# Designing a nanobody against a phosphate transport regulator

The surface this nanobody covers is helical, with hydrophobic side chains set among acidic and other polar ones. It belongs to a phosphate transport regulator from Candidatus Methylomirabilis limnetica.

Target sequence: MGRSDGVCRRISREMVALILASAEQVVKAIGDLPRFVGVEEICVEINRLENEADDLYRRAIAGLFEGEQPILEVTKWKEIYELLEGVTDRCEDVANVVETIVLKHA

Starting nanobody: EVQLVESGGGLVQPGGSLRLSCAASGGTSSIKLIGWFRQAPGKEREFVAAIIRSNGITAYADSVKGRFTISADNSKNTAYLQMNSLKPEDTAVYYCAKIQYLRLADWGQGTLVTVSS

Here is the predicted structure of the unmutated complex.
């Protein structure tokens, strides 16, 4: 139904906004590595953004199954949402690597 | 809600080996980065090794690199520290901890390792 496509596109744009914010924090973390300054705050923010993306993802998945949508549409959007949420997970993985670098040099 | 329990410490001669275990229970899904630390009498706790659970990337203090190996079995919620070529300087209480935002949380009670002739 065309209305459900609009909702799915809006949710995807929200997830992309969280991805952009997360990627910006990764850039800051890498740029700040030589000085080891502000890394804790950056890691906190990346985790917060990942939690928001995960929460949005879970609500989006639940919404796909609340209606009587065709299985092909459910499968398509489920895969899109999984990929988008996965990007914020990758940003968090980078933050974890940065933490190990700081721990080693402390 | 996360509980960490260390085991495997003991008395060993120089050059010997020990394997420490860190069993996690409770809200273990919150554990992203886990590490081993040690504290010798009269000294501050120092970093030994850490592992990222999602991808297995590890880090080691220079003093143990090449001799110690950290690993994780996520299906058992357990991290291990294989300690080889032990030296008297490795004598300490060994702790595992959840590492989050460069902060150490949910410390175990520790396991004593004594390396002595």
């Amino acid at each position: 139904m065309g209305r459900s496509d609009g909702v799915c596109r809006r949710i995807s744009r929200e997830m992309v906004a969280l991805i952009l914010a997360s990627a910006e924090q990764v850039v800051k973390a890498i740029g700040d590595l030589p000085r080891f300054v502000g890394v804790e705050e950056i890691c906190v923010e990346i985790n917060r953004l990942e939690n928001e993306a995960d929460d949005l993802y879970r609500r989006a998945i639940a919404g796909l199954f609340e209606g009587e949508q065709p299985i092909l549409e459910v499968t398509k959007w489920k895969e899109i949402y999984e990929l988008l949420e996965g990007v914020t997970d990758r940003c968090e993985d980078v933050a974890n690597v940065v933490e190990t670098i700081v721990l080693k040099h402390a | 809600e996360v509980q960490l329990v260390e085991s495997g410490g003991g008395l060993v001669q120089p050059g010997g080996s020990l394997r420490l275990s860190c069993a996690a229970s409770g809200g273990t899904s919150s554990i992203k980065l886990i590490g081993w630390f040690r504290q010798a009498p009269g000294k501050e706790r120092e970093f030994v090794a850490a592992i990222i659970r999602s991808n297995g990337i590890t880090a080691y203090a220079d003093s143990v690199k090449g001799r110690f190996t950290i690993s994780a079995d996520n299906s058992k919620n357990t991290a291990y520290l294989q300690m080889n070529s032990l030296k008297p300087e490795d004598t300490a209480v060994y702790y595992c901890a959840k590492i989050q935002y460069l902060r150490l949380a949910d410390w175990g009670q520790g396991t004593l390792v004594t390396v002595s002739s």

All structures and verdicts on binding here come from computed predictions, with nothing measured. Residues are numbered sequentially along each chain, without an antibody numbering scheme.

At the start, the binder's CDR3 lies against the target's V39 to N47 stretch and its E99, V102 and L103. CDR1 and CDR2 cover target residues from E92 to T100, while framework residues F47 and D62 meet target K104. Each variant is compared with the parent sequence, meaning the best design so far. All substitutions are in the binder.

## 1. Positions 32, 59 and 101

What happens when K32R in CDR1, A59R in CDR2 and Y101V in CDR3 come together?

Result: Predicted affinity decreases sharply, and the parent sequence stays. In the parent, K32 pairs with target E92, A59 rests against target T100, and Y101 covers target C43, V44 and N47. The variant cannot be placed reliably. Losing the ring or crowding position 59 could be responsible, but neither is tested alone.

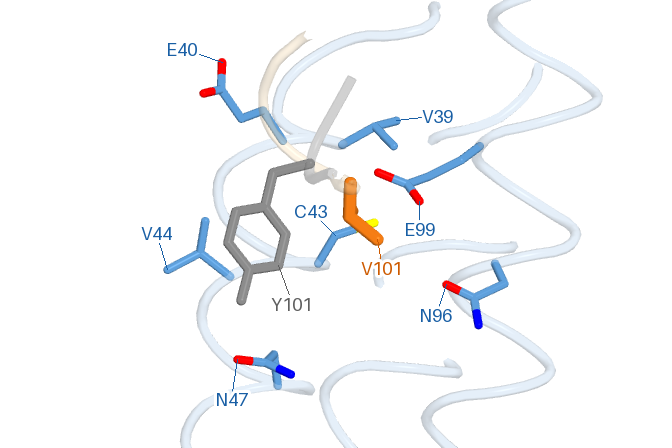
Y101V laid onto the parent's pose near target C43, V44 and N47, with the old side chain gray, the new one orange and target residues blue. Dashes in these pictures mark polar contacts in a single prediction; a bond that most other predictions lack is treated as absent in the text.

## 2. Positions 99, 101 and 103

How does CDR3 respond to I99V, Y101F and R103K?

Result: The modelled interface improves, and all three substitutions are carried forward. V99 still touches target L103, and K103 keeps the salt bridge to target E40 with less packing. F101 gives up tyrosine's hydrogen bond to target N47 but retains the ring contacts and the backbone hydrogen bond to target E99. The hydroxyl seems dispensable, though the contacts do not explain the gain.

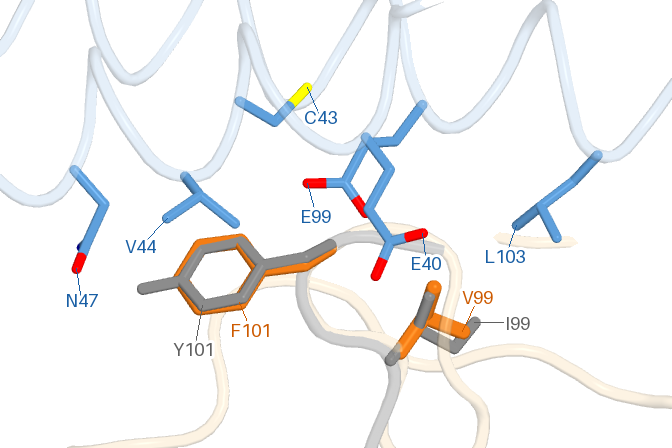
Y101F and I99V with target C43, V44, N47 and L103.

## 3. Position 33

Does it matter if L33I moves a side-chain branch in CDR1?

Result: Predicted affinity increases, so I33 joins the parent sequence. Leucine lies against target E99 and T100, and isoleucine adds target N96. Branching nearer the backbone probably fits this patch more closely.

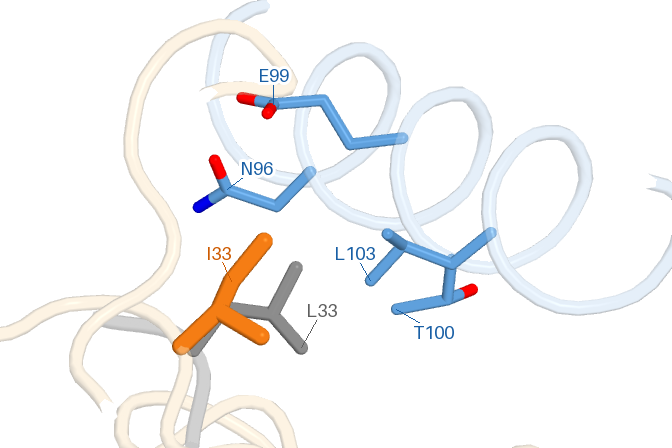
L33I with target N96, E99 and T100.

## 4. Position 50

What does the larger side chain of A50F do in CDR2?

Result: The modelled interface deteriorates, and alanine stays. A50 only grazes target T100 and L103, whereas phenylalanine presses against both. Binder Y60 gains a backbone hydrogen bond to target K104, but binder F47 loses target L103. The new ring may be displacing a useful neighbour.

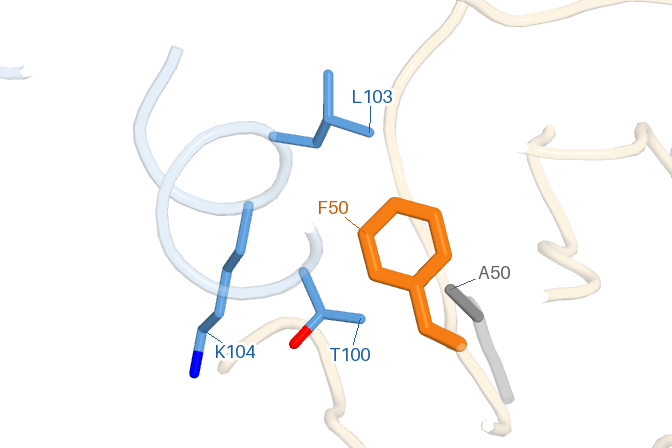
A50F with target T100, L103 and K104.

## 5. Position 101

What follows when F101W enlarges the CDR3 ring?

Result: There is a large decrease in predicted affinity, and F101 is retained. Phenylalanine sits against target C43, V44 and N47, while the tryptophan variant has no dependable placement. A site that accommodates phenylalanine or tyrosine may be too tight for a fused ring.

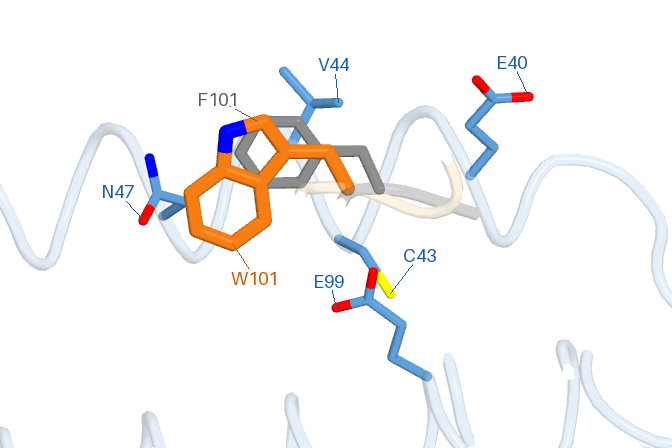
F101W with target C43, V44, N47 and E99.

## 6. Position 54

How does S54R, which adds a positive charge to CDR2, fare?

Result: The modelled interface improves, and R54 is adopted. Serine offers a hydrogen bond to target D93. Arginine forms salt bridges with target E92 and D93 and hydrogen-bonds to the backbone of target D89. Its long reach into this acidic cluster apparently outweighs repulsion from nearby target R90.

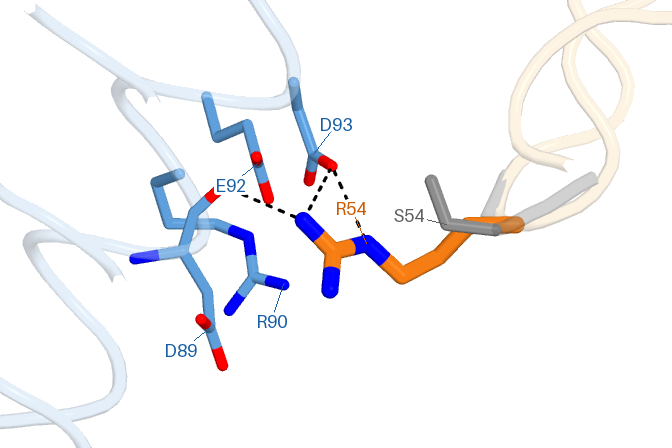
S54R with target D89, R90, E92 and D93.

## 7. Position 55

What is the effect of making the next CDR2 residue hydrophobic with N55I?

Result: Predicted affinity is essentially unchanged, and the parent sequence stands. Isoleucine rests against target D93, which asparagine scarcely reaches, and binder R54 gains a salt bridge to target D89. Extra contacts need not bring a net gain.

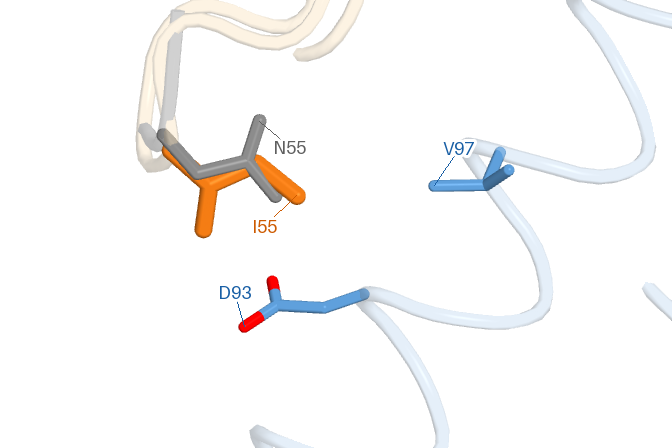
N55I with target D93 and V97.

## 8. Position 57

What happens when I57A shortens a CDR2 side chain?

Result: The modelled interface holds about level, and I57 stays. Isoleucine only brushes target V97, and alanine has no consistent target contact. There was probably little to lose.

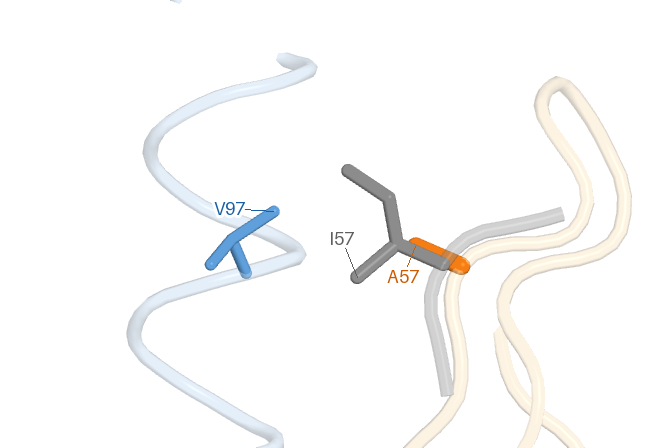
I57A beside target V97.

## 9. Position 99

How does CDR3 take V99G, which removes a side chain entirely?

Result: Predicted affinity decreases steeply, so V99 is kept. Glycine loses valine's contact with target L103 and merely skims target E99. Binder I33 leaves target T100, and F101 slips from target V44 and N47 toward E40. New salt bridges, from binder K32 to target E50 and binder R54 to target D89, do not compensate. Valine probably braces the loop as well as touching the target.

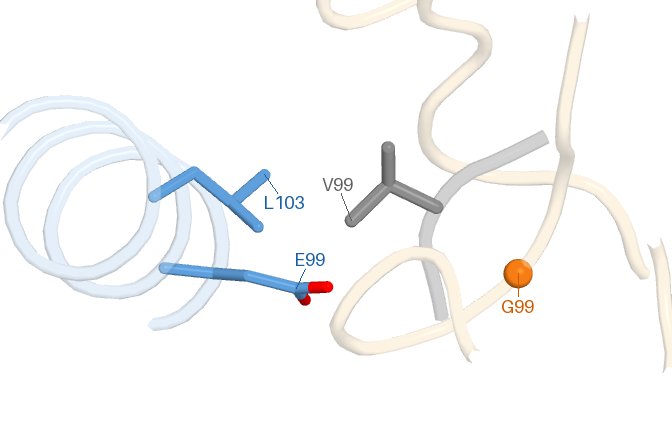
V99G with target E99 and L103.

## 10. Positions 32, 101 and 102

What comes of combining K32I in CDR1 with F101Y and L102V in CDR3?

Result: The modelled interface deteriorates, and none is kept. I32 lacks lysine's salt bridge to target E92, the shorter V102 no longer reaches target V39, and binder I33 loses target T100. Y101 restores the hydrogen bond to target N47 and binder R54 pairs with target D89, but these gains seem insufficient. No single substitution can be blamed.

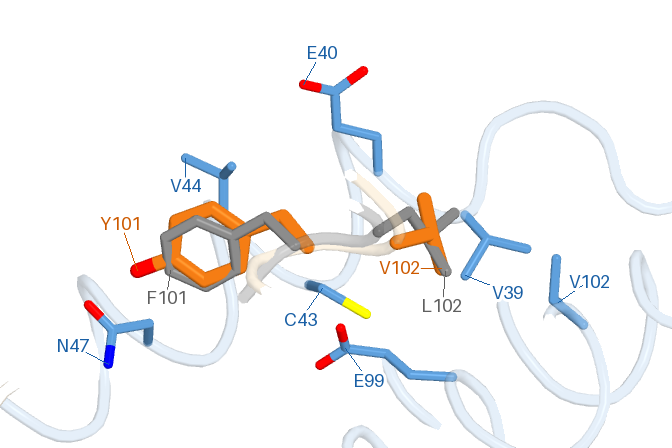
F101Y and L102V with target V39, E40, N47 and V102.

## 11. Position 57

Does trimming one carbon from CDR2 with I57V make a difference?

Result: Predicted affinity stays about the same, as it does with alanine, and the parent sequence is unaltered. Valine, like isoleucine, makes only glancing contact with target V97. The salt bridge from binder R54 to target D89 appears again without evident benefit.

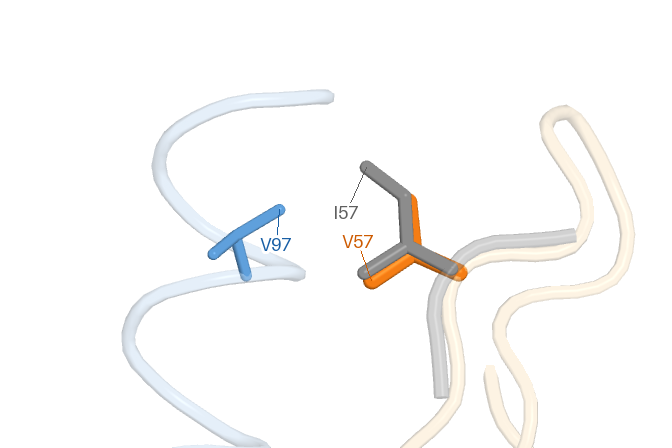
I57V beside target V97.

## 12. Positions 52, 55 and 57

What if I52V, N55I and I57V reshape CDR2 together?

Result: Predicted affinity increases, and all three enter the parent sequence. V52 keeps target N96 and V97 but releases T100, while I55 settles against target D93 and V57 against target V97. Binder R54 gains the salt bridge to target D89, and K32 loses its pairing with target E92.

N55I and I57V are each neutral alone, so a smaller residue at 52 may let the loop sit closer. Because I52V is never tested alone, the credit belongs to the combination.

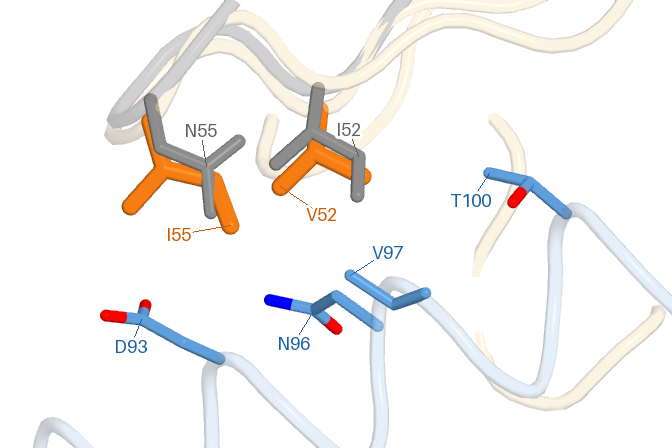
I52V and N55I with target D93, N96, V97 and T100.

## 13. Positions 50, 54 and 55

How does CDR2 behave with A50Y, R54K and I55L?

Result: The modelled interface deteriorates badly, and the variant is dropped. K54 keeps salt bridges to target D89 and D93 but loses arginine's links to target E92 and the D89 backbone. L55 still meets target D93. Y50 presses against target T100 and L103, while binder F47 loses L103 and binder A59 loses T100. This echoes A50F and suggests crowding, though lysine may contribute too.

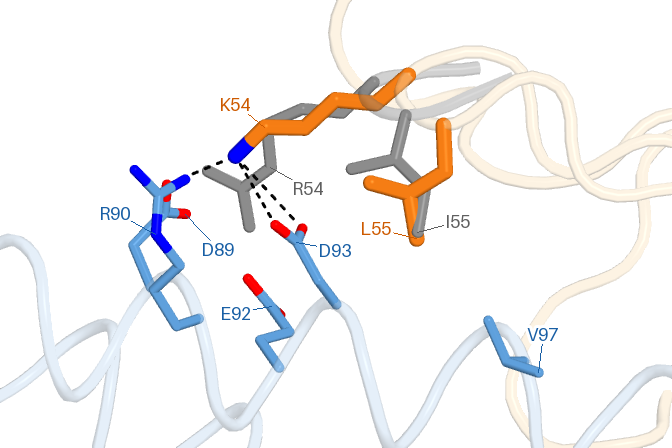
R54K and I55L with target D89, E92 and D93.

## 14. Position 104

What does L104P do near the end of CDR3?

Result: Little changes in predicted affinity, and leucine stays. Binder L104 hardly reaches target L103, and proline makes no lasting contact. The position appears peripheral.

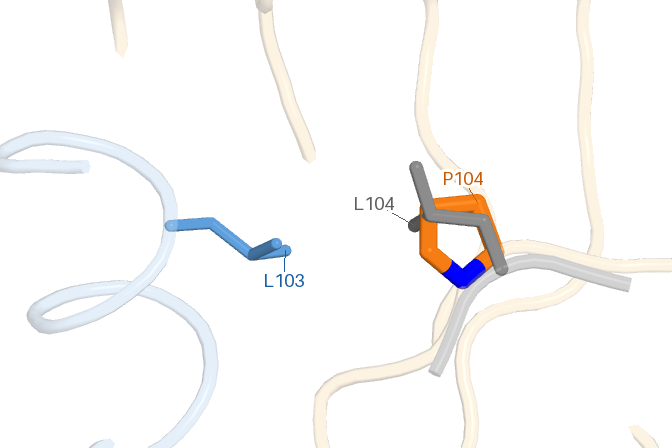
L104P beside target L103.

## 15. Position 52

What happens when V52D places a carboxylate in CDR2?

Result: A large decrease in predicted affinity leaves V52 in place. Valine nestles against target N96 and V97, whereas no trustworthy arrangement emerges with aspartate. Burying a negative charge where valine or isoleucine fits, on an already acidic face, is probably costly.

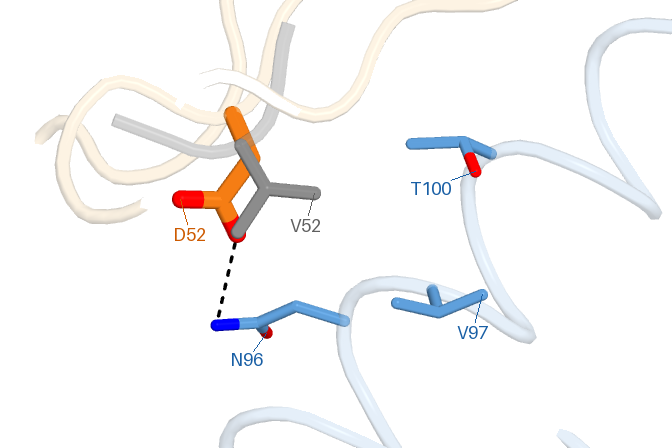
V52D with target N96, V97 and T100.

## 16. Positions 33, 57 and 102

How do I33P, V57Y and L102I, one in each CDR, work together?

Result: Predicted affinity decreases, and the parent sequence remains. P33 and I102 both lose packing against target E99, although the backbone hydrogen bond from 102 survives. Y57 still meets target V97, but binder A59 leaves target T100. New polar links from binder K32 to target N96 and E99, and from Y60 to target K104, seem not to offset the lost packing. The individual effects cannot be separated.

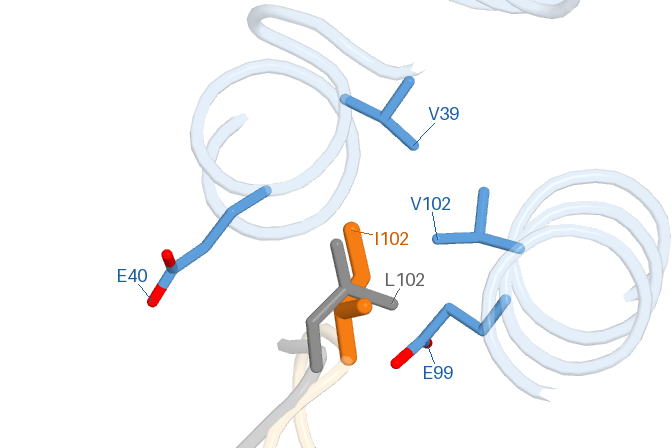
L102I with target V39, E40, E99 and V102.

## 17. Positions 32, 54 and 57

What follows from K32Q in CDR1 with R54N and V57I in CDR2?

Result: The modelled interface deteriorates severely, and nothing is carried forward. The variant has no credible placement. In the parent, K32 is only marginally in contact, V57 rests against target V97, and R54 engages the acidic cluster. Losing arginine is a plausible but unisolated cause.

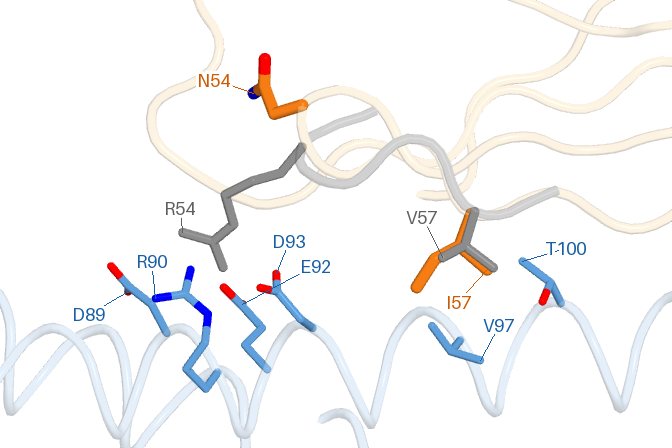
R54N and V57I laid onto the parent's pose near target D89, E92, D93 and V97.

## 18. Positions 55, 101 and 104

What is the outcome of I55R in CDR2 with F101L and L104F in CDR3?

Result: Predicted affinity decreases greatly, and the variant is set aside. Its position on the target is too uncertain to read contacts from. The substitutions replace I55 against target D93, the ring against target C43, V44 and N47, and a peripheral leucine. As with Y101V, ring loss is a suspect, but other changes accompany it.

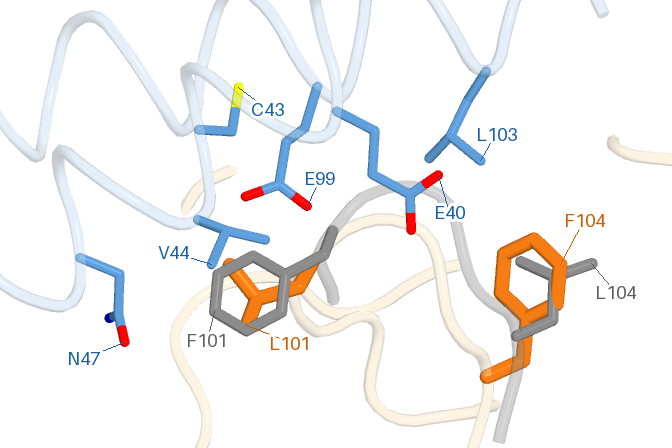
F101L and L104F with target C43, V44, N47 and L103.

## 19. Positions 33, 54 and 102

How does the binder respond to I33V, R54K and L102W, spread across its three CDRs?

Result: The modelled interface deteriorates markedly, and the parent sequence is kept. V33 holds target N96 but loses E99 and T100, and K54 again misses target E92 and the D89 backbone. W102 adds target C43 to leucine's contacts, possibly at the price of crowding. Any of the three could contribute.

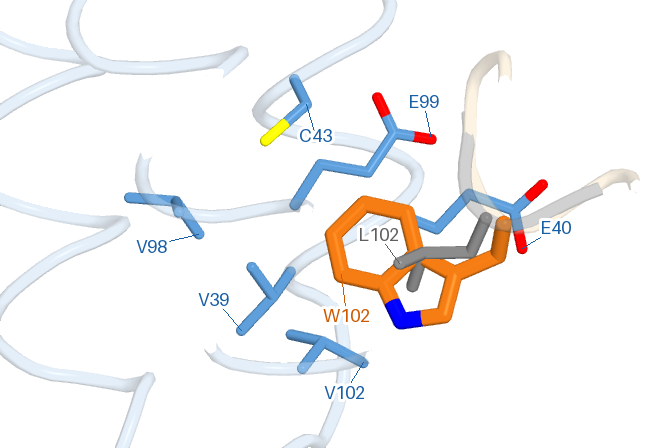
L102W with target V39, E40, C43, E99 and V102.

## What this target wants from a binder

The best design is variant 12, carrying L33I, I52V, S54R, N55I, I57V, I99V, Y101F and R103K. Its predicted affinity is far higher than the starting nanobody's, and confidence in its modelled interface is moderate.

Final sequence: EVQLVESGGGLVQPGGSLRLSCAASGGTSSIKIIGWFRQAPGKEREFVAAIVRRIGVTAYADSVKGRFTISADNSKNTAYLQMNSLKPEDTAVYYCAKVQFLKLADWGQGTLVTVSS

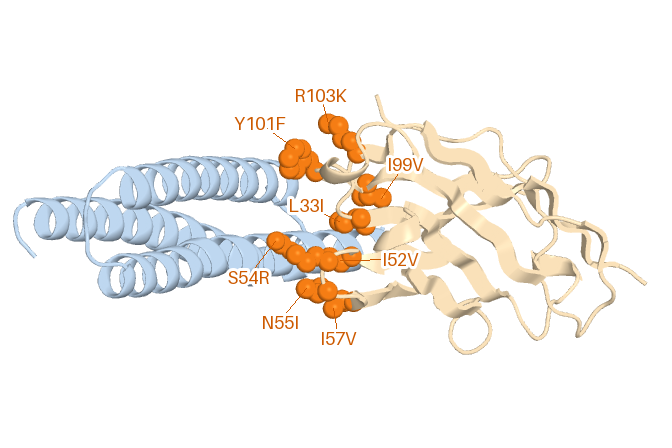
The final complex, with the target pale blue, the binder pale orange and side chains that differ from the start as orange spheres.

In CDR3, the predictions favor a single aromatic ring at 101 against target C43, V44 and N47, and a branched hydrophobic residue at 99 against target L103. Leucine at 102 reaches target V39, E40, E99 and V102, and its replacements appear only in combinations that fare worse. The backbone at 101 and 102 hydrogen-bonds to target E99, and a positive residue at 103 pairs with target E40.

Elsewhere, they favor isoleucine at 33 against target N96, E99 and T100, and arginine at 54 facing target D89, E92 and D93. Valine at 52, isoleucine at 55 and valine at 57 help as a set. Framework F47 and D62 maintain the contact around target L103 and K104, while positions 57 and 104 tolerate some change.

The predictions argue against aromatic bulk at 50, aspartate at 52, glycine at 99 and tryptophan at 101, and against trading close packing for additional polar contacts.